# Nanobody mutations against a DjlA N-terminal domain-containing protein

The target is a co-chaperone DjlA N-terminal domain-containing protein from unclassified Bacteroidota.

Target sequence: MNLIKLTSTHYFGFLYLAFAHLTDGIYTREEQLTIWKLIKNWTGSEITKGEFAHVMDEVMEWYKHTMDQEDFEEEVFDIARRINEYVWFDKEKRIESLKNLKTIALADNRYIKNEKIWIKKIAQIWEIDLRALKNILTE

Starting nanobody, numbered sequentially: QVQLQESGGGLVEAGGSLRLSCLGSGLFSGFESSGWFRQAPGKEREFVASIYRNARFTNYADSVKGRFTISRDNAKNTVYLQMSSLKPEDTAVYYCAGQDDDGNLVWGQGTQVTVSS

Predicted structure:
Amino acid sequence: MNLIKLTSTHYFGFLYLAFAHLTDGIYTREEQLTIWKLIKNWTGSEITKGEFAHVMDEVMEWYKHTMDQEDFEEEVFDIARRINEYVWFDKEKRIESLKNLKTIALADNRYIKNEKIWIKKIAQIWEIDLRALKNILTE
Amino acid sequence: QVQLQESGGGLVEAGGSLRLSCLGSGLFSGFESSGWFRQAPGKEREFVASIYRNARFTNYADSVKGRFTISRDNAKNTVYLQMSSLKPEDTAVYYCAGQDDDGNLVWGQGTQVTVSS
């Protein structure tokens, strides 16, 4: 067991994973590839598939530690707040990430009520106005 | 630069308790991740526990689960290791490590913990 060096990829990986509807901390290869496609272009330098897989192994360990605890929602929102501290995470990226969360939530052809509530709260954390949020949710 | 200073080590009887502290100083906004490692004489340095910034994620080596608790105080830039039910096997130099604002690992100088029978 080593000390995990957290990066922006870890934070986005956790956030997107939280919307992937994992049961017992197991995620599918399709979900992993979906998250990979959404994250690979945001880290400045393009990361390899192997580097991403390693990061997501660490993220999954983190996720399994927190997923059944009563404060899991607070962890998700704390991660959103941490992401908002990155100088490069501007309004355009915030809107795109909200759209990505919606896309991931609907990837298995089901939509869970709490995910809409979480998207709204994350939009508030990222200071996205109601007009932009309405467009994201209605497409 | 960021510097880490451990404290709280010493001699304690088996079954006893100690609390180690790791104070971060220098120019940084706090640890992105931090943890404790230990090295007994003649052995390799081994992981003990870790804790992360703004996350409720903690990890423990199997040998210390249920006996040791890691915590942090962001206002003091300090990470703690509360050690209970100490055994002679816990005797080691304990090192603090932390990830600074640039993503680099920084290490402290270590503090000796000796558990006597």

All structures and binding effects here are computed, not measured, and may be mistaken.

## Ser34 to Ala

The nanobody's Ser34, in CDR1, grazed the target's Leu3. The alanine variant ranked level with the starting design, which remained the incumbent. Alanine made the same marginal contact, suggesting that the hydroxyl contributed little.

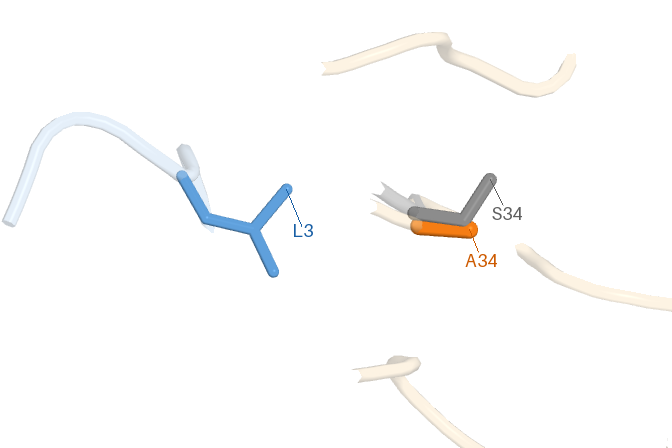
Ser34 to Ala beside the target's Leu3, with the old side chain gray, the new one orange and target residues blue. Only one of the repeated predictions is pictured each time, with dashes for its possible hydrogen bonds; the text goes by what most predictions agree on, which may be fewer bonds.

## Tyr52 to Arg

Tyr52, in CDR2, lay against the target's Leu3, Ile4 and Leu6 and hydrogen-bonded to the Ile4 backbone. Arginine ranked far lower and gave no reliable pose. Its charge probably suited this nonpolar patch poorly.

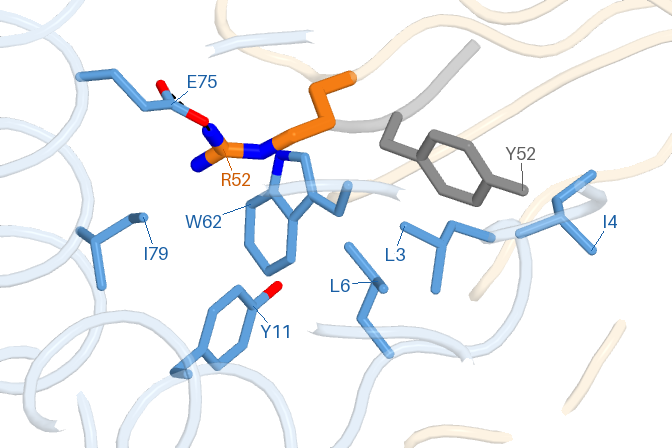
Tyr52 to Arg near the target's Leu3, Ile4 and Leu6.

## Arg56 to His

Arg56, in CDR2, formed salt bridges with the target's Asp71, Glu74, Glu75 and Asp78. With histidine, the design ranked lower. Only a hydrogen bond to Asp71 remained, presumably because a shorter, mostly neutral side chain could not complement the acidic cluster.

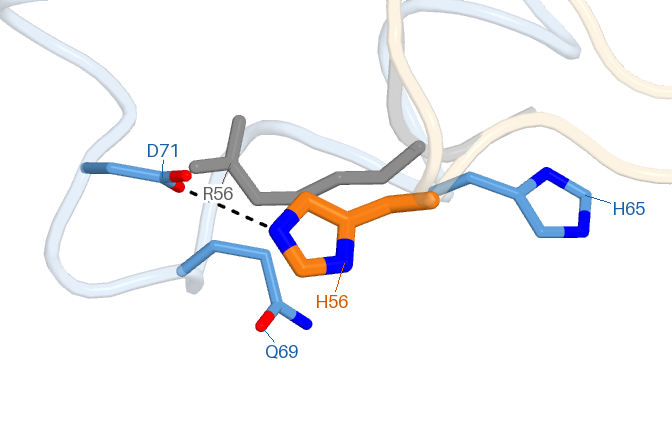
Arg56 to His near the target's His65, Gln69 and Asp71, with the old binder laid onto the new pose.

## Glu32 to Phe and Ala55 to Lys

Glu32, in CDR1, hydrogen-bonded to the target's Tyr11 and paired with its Arg82, while Ala55 had no steady partner. The variant ranked far lower, with an uncertain placement. Losing the glutamate's polar bonds was a plausible cause, though the lysine may have contributed.

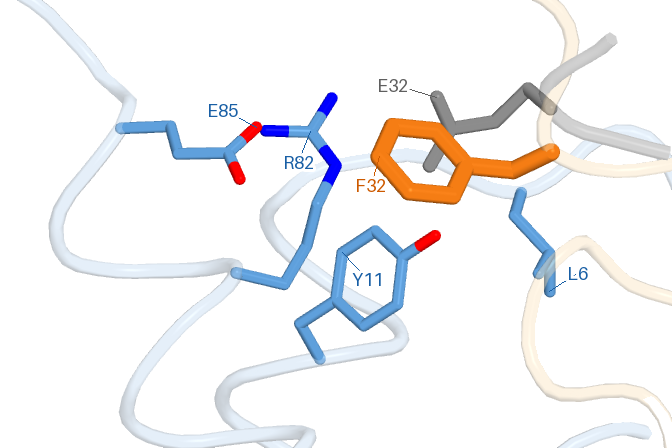
Glu32 to Phe near the target's Tyr11 and Arg82, with the variant laid onto the earlier pose.

## Ser50 to Arg and Phe57 to Arg

In CDR2, Ser50 brushed the target's Leu3, and Phe57 rested against its Ile4, Trp62 and His65. The double mutation ranked far lower, and no dependable complex emerged. Either arginine could have forced charge into largely nonpolar surroundings.

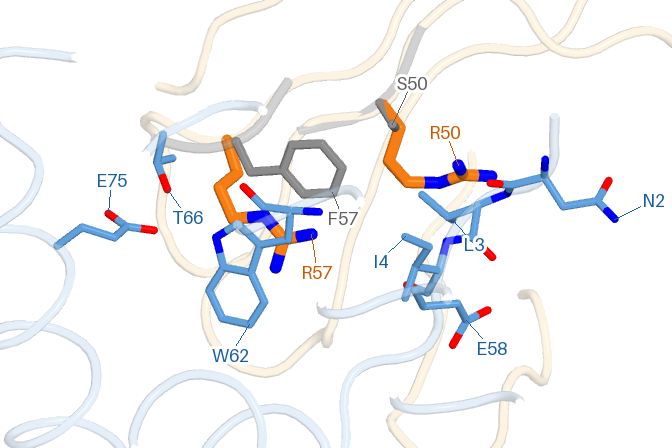
Ser50 to Arg and Phe57 to Arg near the target's Leu3, Ile4 and Trp62, with the variant laid onto the earlier pose.

## Asn54 to Thr

Asn54, in CDR2, made only glancing contact with the target's Glu75 and Asp78. Threonine ranked higher and became the incumbent. It settled against the target's Asp78 and Ile79, where its methyl group may have improved the fit to the helix.

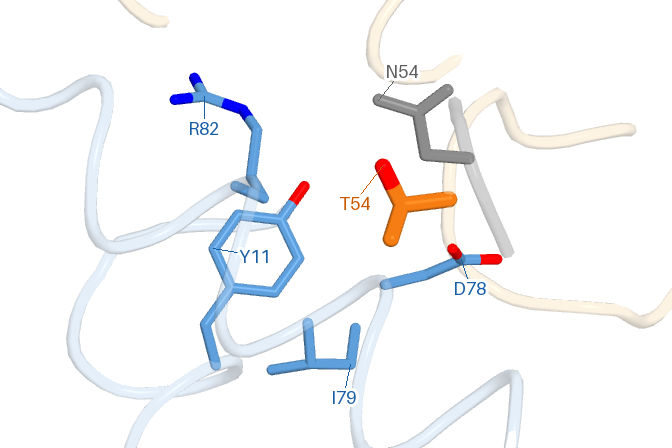
Asn54 to Thr beside the target's Asp78, Ile79 and Arg82.

## Phe57 to Tyr

Phe57 contacted the target's Ile4, Trp62 and His65. The tyrosine variant ranked higher and was carried forward. Its ring kept Trp62 and His65 but exchanged Ile4 for the target's Glu61, while the binder's Thr54 lost contact with Ile79. The hydroxyl may have suited this more polar edge, although no hydrogen bond was evident.

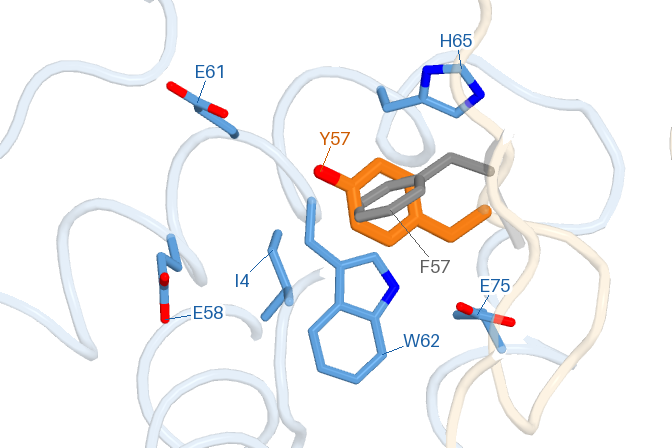
Phe57 to Tyr near the target's Ile4, Glu61, Trp62 and His65.

## Tyr52 to His

Tyr52 covered the target's Leu3, Ile4 and Leu6 and bonded to the Ile4 backbone. Histidine ranked far below the incumbent. It touched the target's Leu6 and Trp62 and lacked the backbone bond. A polar imidazole was probably a poor match for these hydrophobic neighbors.

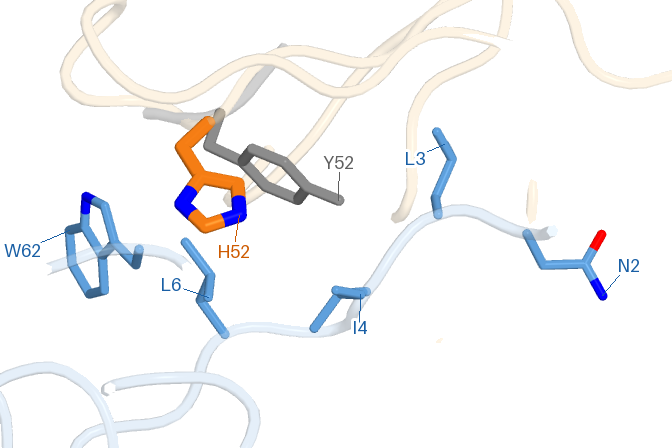
Tyr52 to His near the target's Ile4, Leu6 and Trp62.

## Ser33 to Leu and Gln99 to Glu

Ser33, in CDR1, touched the target's Leu3 and hydrogen-bonded to its Ile4 backbone. Gln99, in CDR3, lay along the target's Lys5 and bonded to its Leu6 backbone. Together the mutations ranked far lower, leaving the pose unresolved. Both removed a side-chain hydrogen-bond donor, so either may have loosened the hold on the target's N-terminal segment.

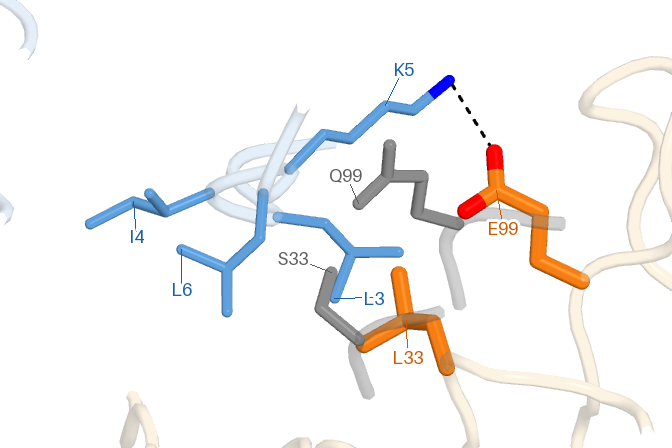
Ser33 to Leu and Gln99 to Glu along the target's Leu3, Ile4, Lys5 and Leu6.

## Tyr52 to Gly and Tyr57 to Arg

Tyr52 faced the target's Leu3, Ile4 and Leu6, and Tyr57 its Glu61, Trp62 and His65. This variant ranked far lower and could not be placed reliably. Removing both rings likely stripped away much of the nonpolar contact, though their shares could not be separated.

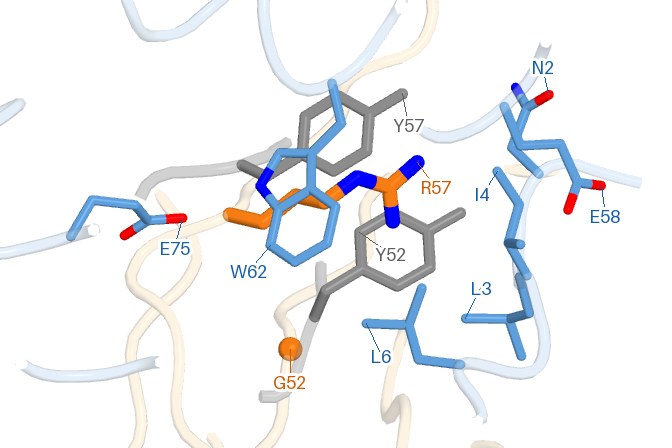
Tyr52 to Gly and Tyr57 to Arg near the target's Ile4, Leu6 and Trp62.

## Ser33 to Arg and Tyr57 to Phe

Ser33 bonded to the target's Ile4 backbone, while Tyr57 met its Glu61, Trp62 and His65. The pair ranked far lower, without a trustworthy pose. Phenylalanine had supported a pose earlier, making crowding by Arg33 the likelier, though unproven, cause.

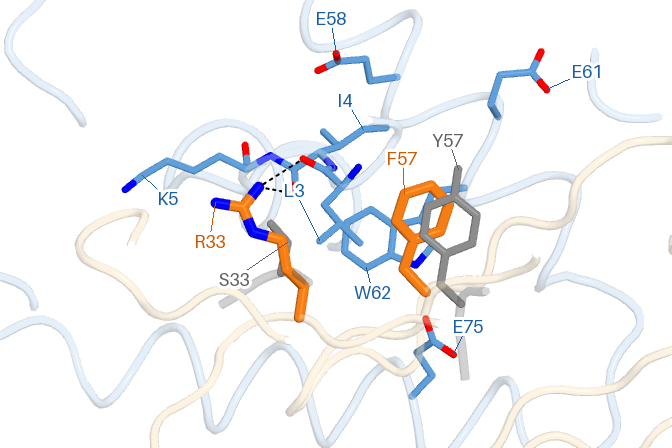
Ser33 to Arg and Tyr57 to Phe near the target's Ile4, Glu61 and Trp62.

## Ser34 to Val

Ser34 only skimmed the target's Leu3. Valine ranked far lower. Its own contact was equally faint, but the binder's Tyr52 lost Leu3 and Thr54 lost the target's Glu75, while Glu32 gained its Leu6. Since alanine had been tolerated, the branched side chain may have displaced neighboring loops.

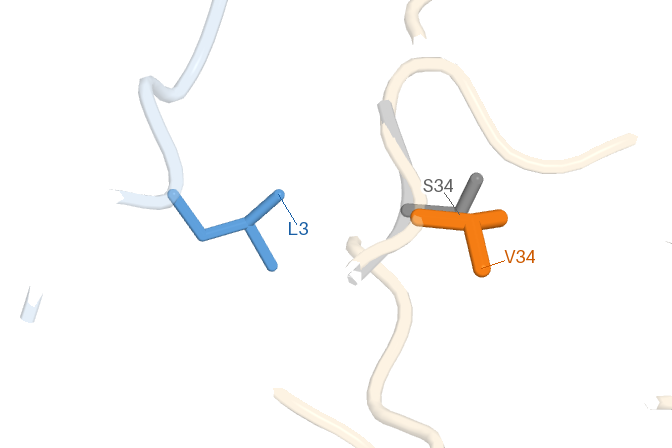
Ser34 to Val beside the target's Leu3.

## Ser34 to Thr and Tyr57 to Phe

Ser34 sat at the fringe of the target's Leu3, and Tyr57 against its Glu61, Trp62 and His65. The combination ranked far lower. Thr34 still grazed Leu3, Phe57 retained only Trp62, and the binder's Thr54 lost its hydrogen bond and packing with the target's Glu75. Threonine branches like valine and may have been similarly disruptive, but the reversion at 57 could also have mattered.

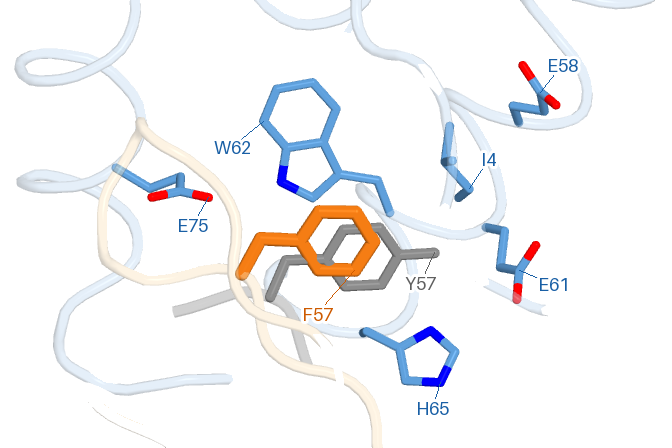
Tyr57 to Phe near the target's Glu61, Trp62 and His65.

## Ser33 to Ile

Ser33 touched the target's Leu3 and bonded to its Ile4 backbone. Alone, isoleucine ranked far lower. It kept Leu3 but lost the bond, and contacts shifted elsewhere: the binder's Tyr52 left Leu3, and Thr54 lost its bond to the target's Glu75 while gaining its Arg82. Together with the leucine and arginine variants, this suggested that the position needed a small hydrogen-bonding residue.

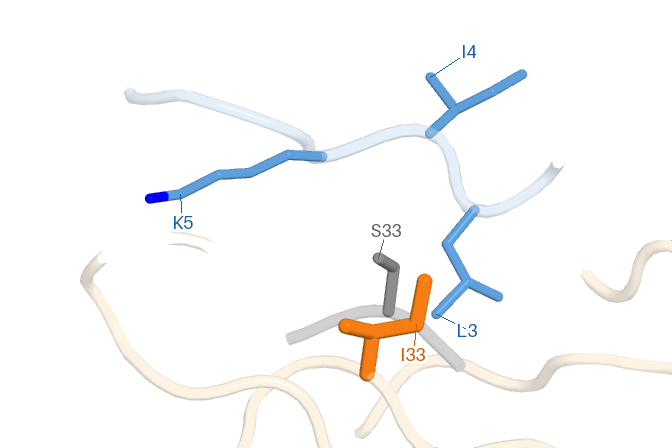
Ser33 to Ile beside the target's Leu3, Ile4 and Lys5.

## Arg53 to Leu and Gly103 to Phe

Arg53, in CDR2, formed a salt bridge with the target's Glu85 and lay against its like-charged Arg82. Gly103, in CDR3, brushed the target's Lys5. The variant ranked far lower, and its docking was uncertain. Losing the salt bridge may have outweighed any relief from repulsion, or phenylalanine may have distorted CDR3.

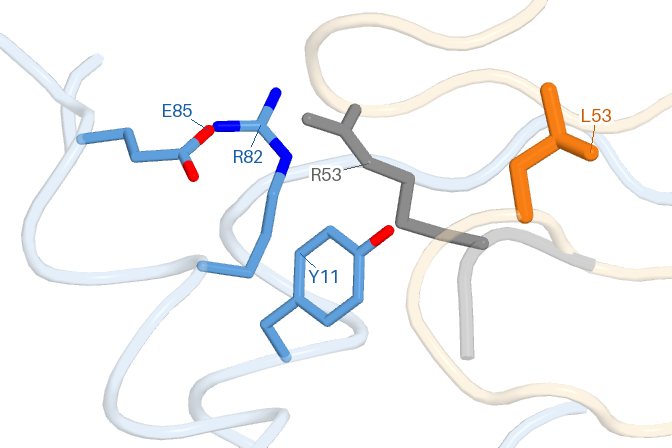
Arg53 to Leu near the target's Arg82 and Glu85, with the variant laid onto the earlier pose.

## Tyr52 to Leu and Asp101 to Glu

Tyr52 contacted the target's Leu3, Ile4 and Leu6, with a hydrogen bond to the Ile4 backbone, and Asp101, in CDR3, scarcely reached its Arg82. Ranking higher, this variant became the incumbent.

Leu52 nestled against the target's Leu6 and Trp62, while the longer Glu101 reached its Thr7 and Tyr86, hydrogen-bonding to the latter. The binder's Gln99 switched its backbone partner from Leu6 to Lys5, Glu32 gained Leu6, and Ser33 lost Leu3. Histidine at 52 had met the same partners as leucine, so nonpolar character may have mattered, but neither mutation could be credited separately.

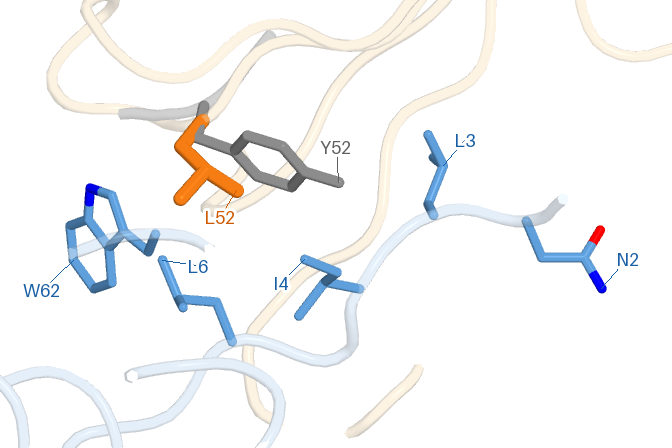
Tyr52 to Leu near the target's Ile4, Leu6 and Trp62.

## Gly30 to Ser and Asp102 to Ser

Gly30, in CDR1, had no lasting target contact, and Asp102, in CDR3, grazed the target's Lys5. The variant ranked lower and was set aside. Neither serine engaged the target steadily, and the binder's Gln99 returned its bond to the target's Leu6 backbone. The contacts did not clearly explain the decline.

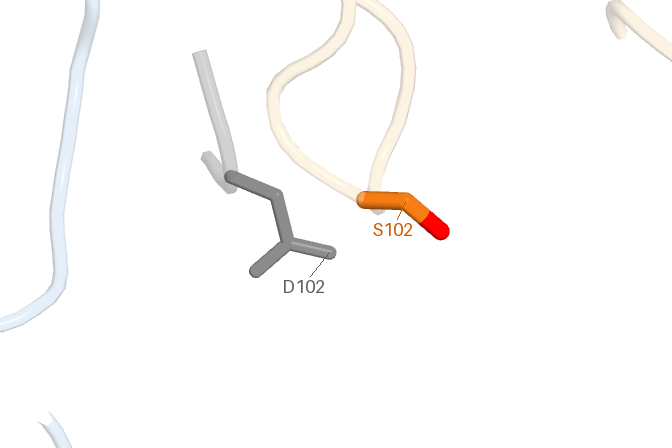
Asp102 to Ser, with the old binder laid onto the new pose and no target residue close enough to draw.

## The final design

The best design combined Tyr52 to Leu, Asn54 to Thr, Phe57 to Tyr and Asp101 to Glu. It ranked far higher than the starting nanobody, and its interface was predicted with confidence.

Final sequence: QVQLQESGGGLVEAGGSLRLSCLGSGLFSGFESSGWFRQAPGKEREFVASILRTARYTNYADSVKGRFTISRDNAKNTVYLQMSSLKPEDTAVYYCAGQDEDGNLVWGQGTQVTVSS

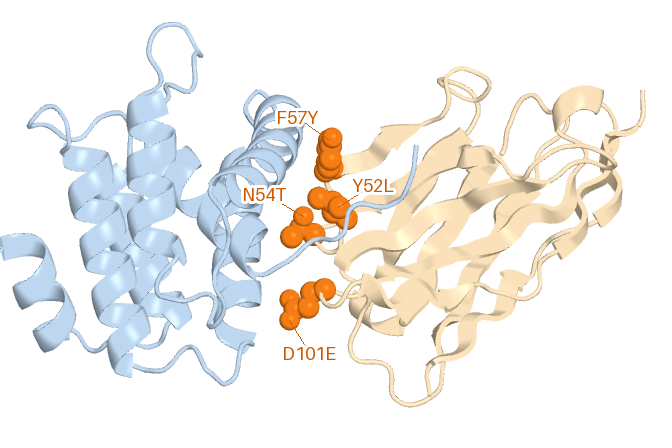
The final complex, with the target pale blue, the binder pale orange and side chains that differ from the start as orange spheres.

## What the predictions favor

Along the target's N-terminal segment, the predictions favor backbone hydrogen bonds from the binder's small Ser33 and from Gln99. Framework residues Phe37 and Phe47 cover the target's Leu3 and Met1, although neither was varied. Position 52 appears to need a substantial hydrophobic side chain, with leucine against the target's Leu6 and Trp62, and position 57 an aromatic ring, preferably tyrosine.

The target's helices appear to call for complementary charges and polar groups: Arg56 at the acidic cluster around Asp71, Glu75 and Asp78, with the compact Thr54 beside Glu75. The pairings of the binder's Glu32 with Tyr11 and Arg82, Arg53 with Glu85, and Glu101 with Tyr86 also seem worth keeping, though these positions were changed only in double mutations.

The predictions disfavor bulk at 33, branching at 34, arginine or histidine at 52, and histidine at 56. Arginine at 57 is suspect on the evidence of double mutations alone. Even a position that hardly meets the target, such as 34, may need to stay small for its neighbors to fit.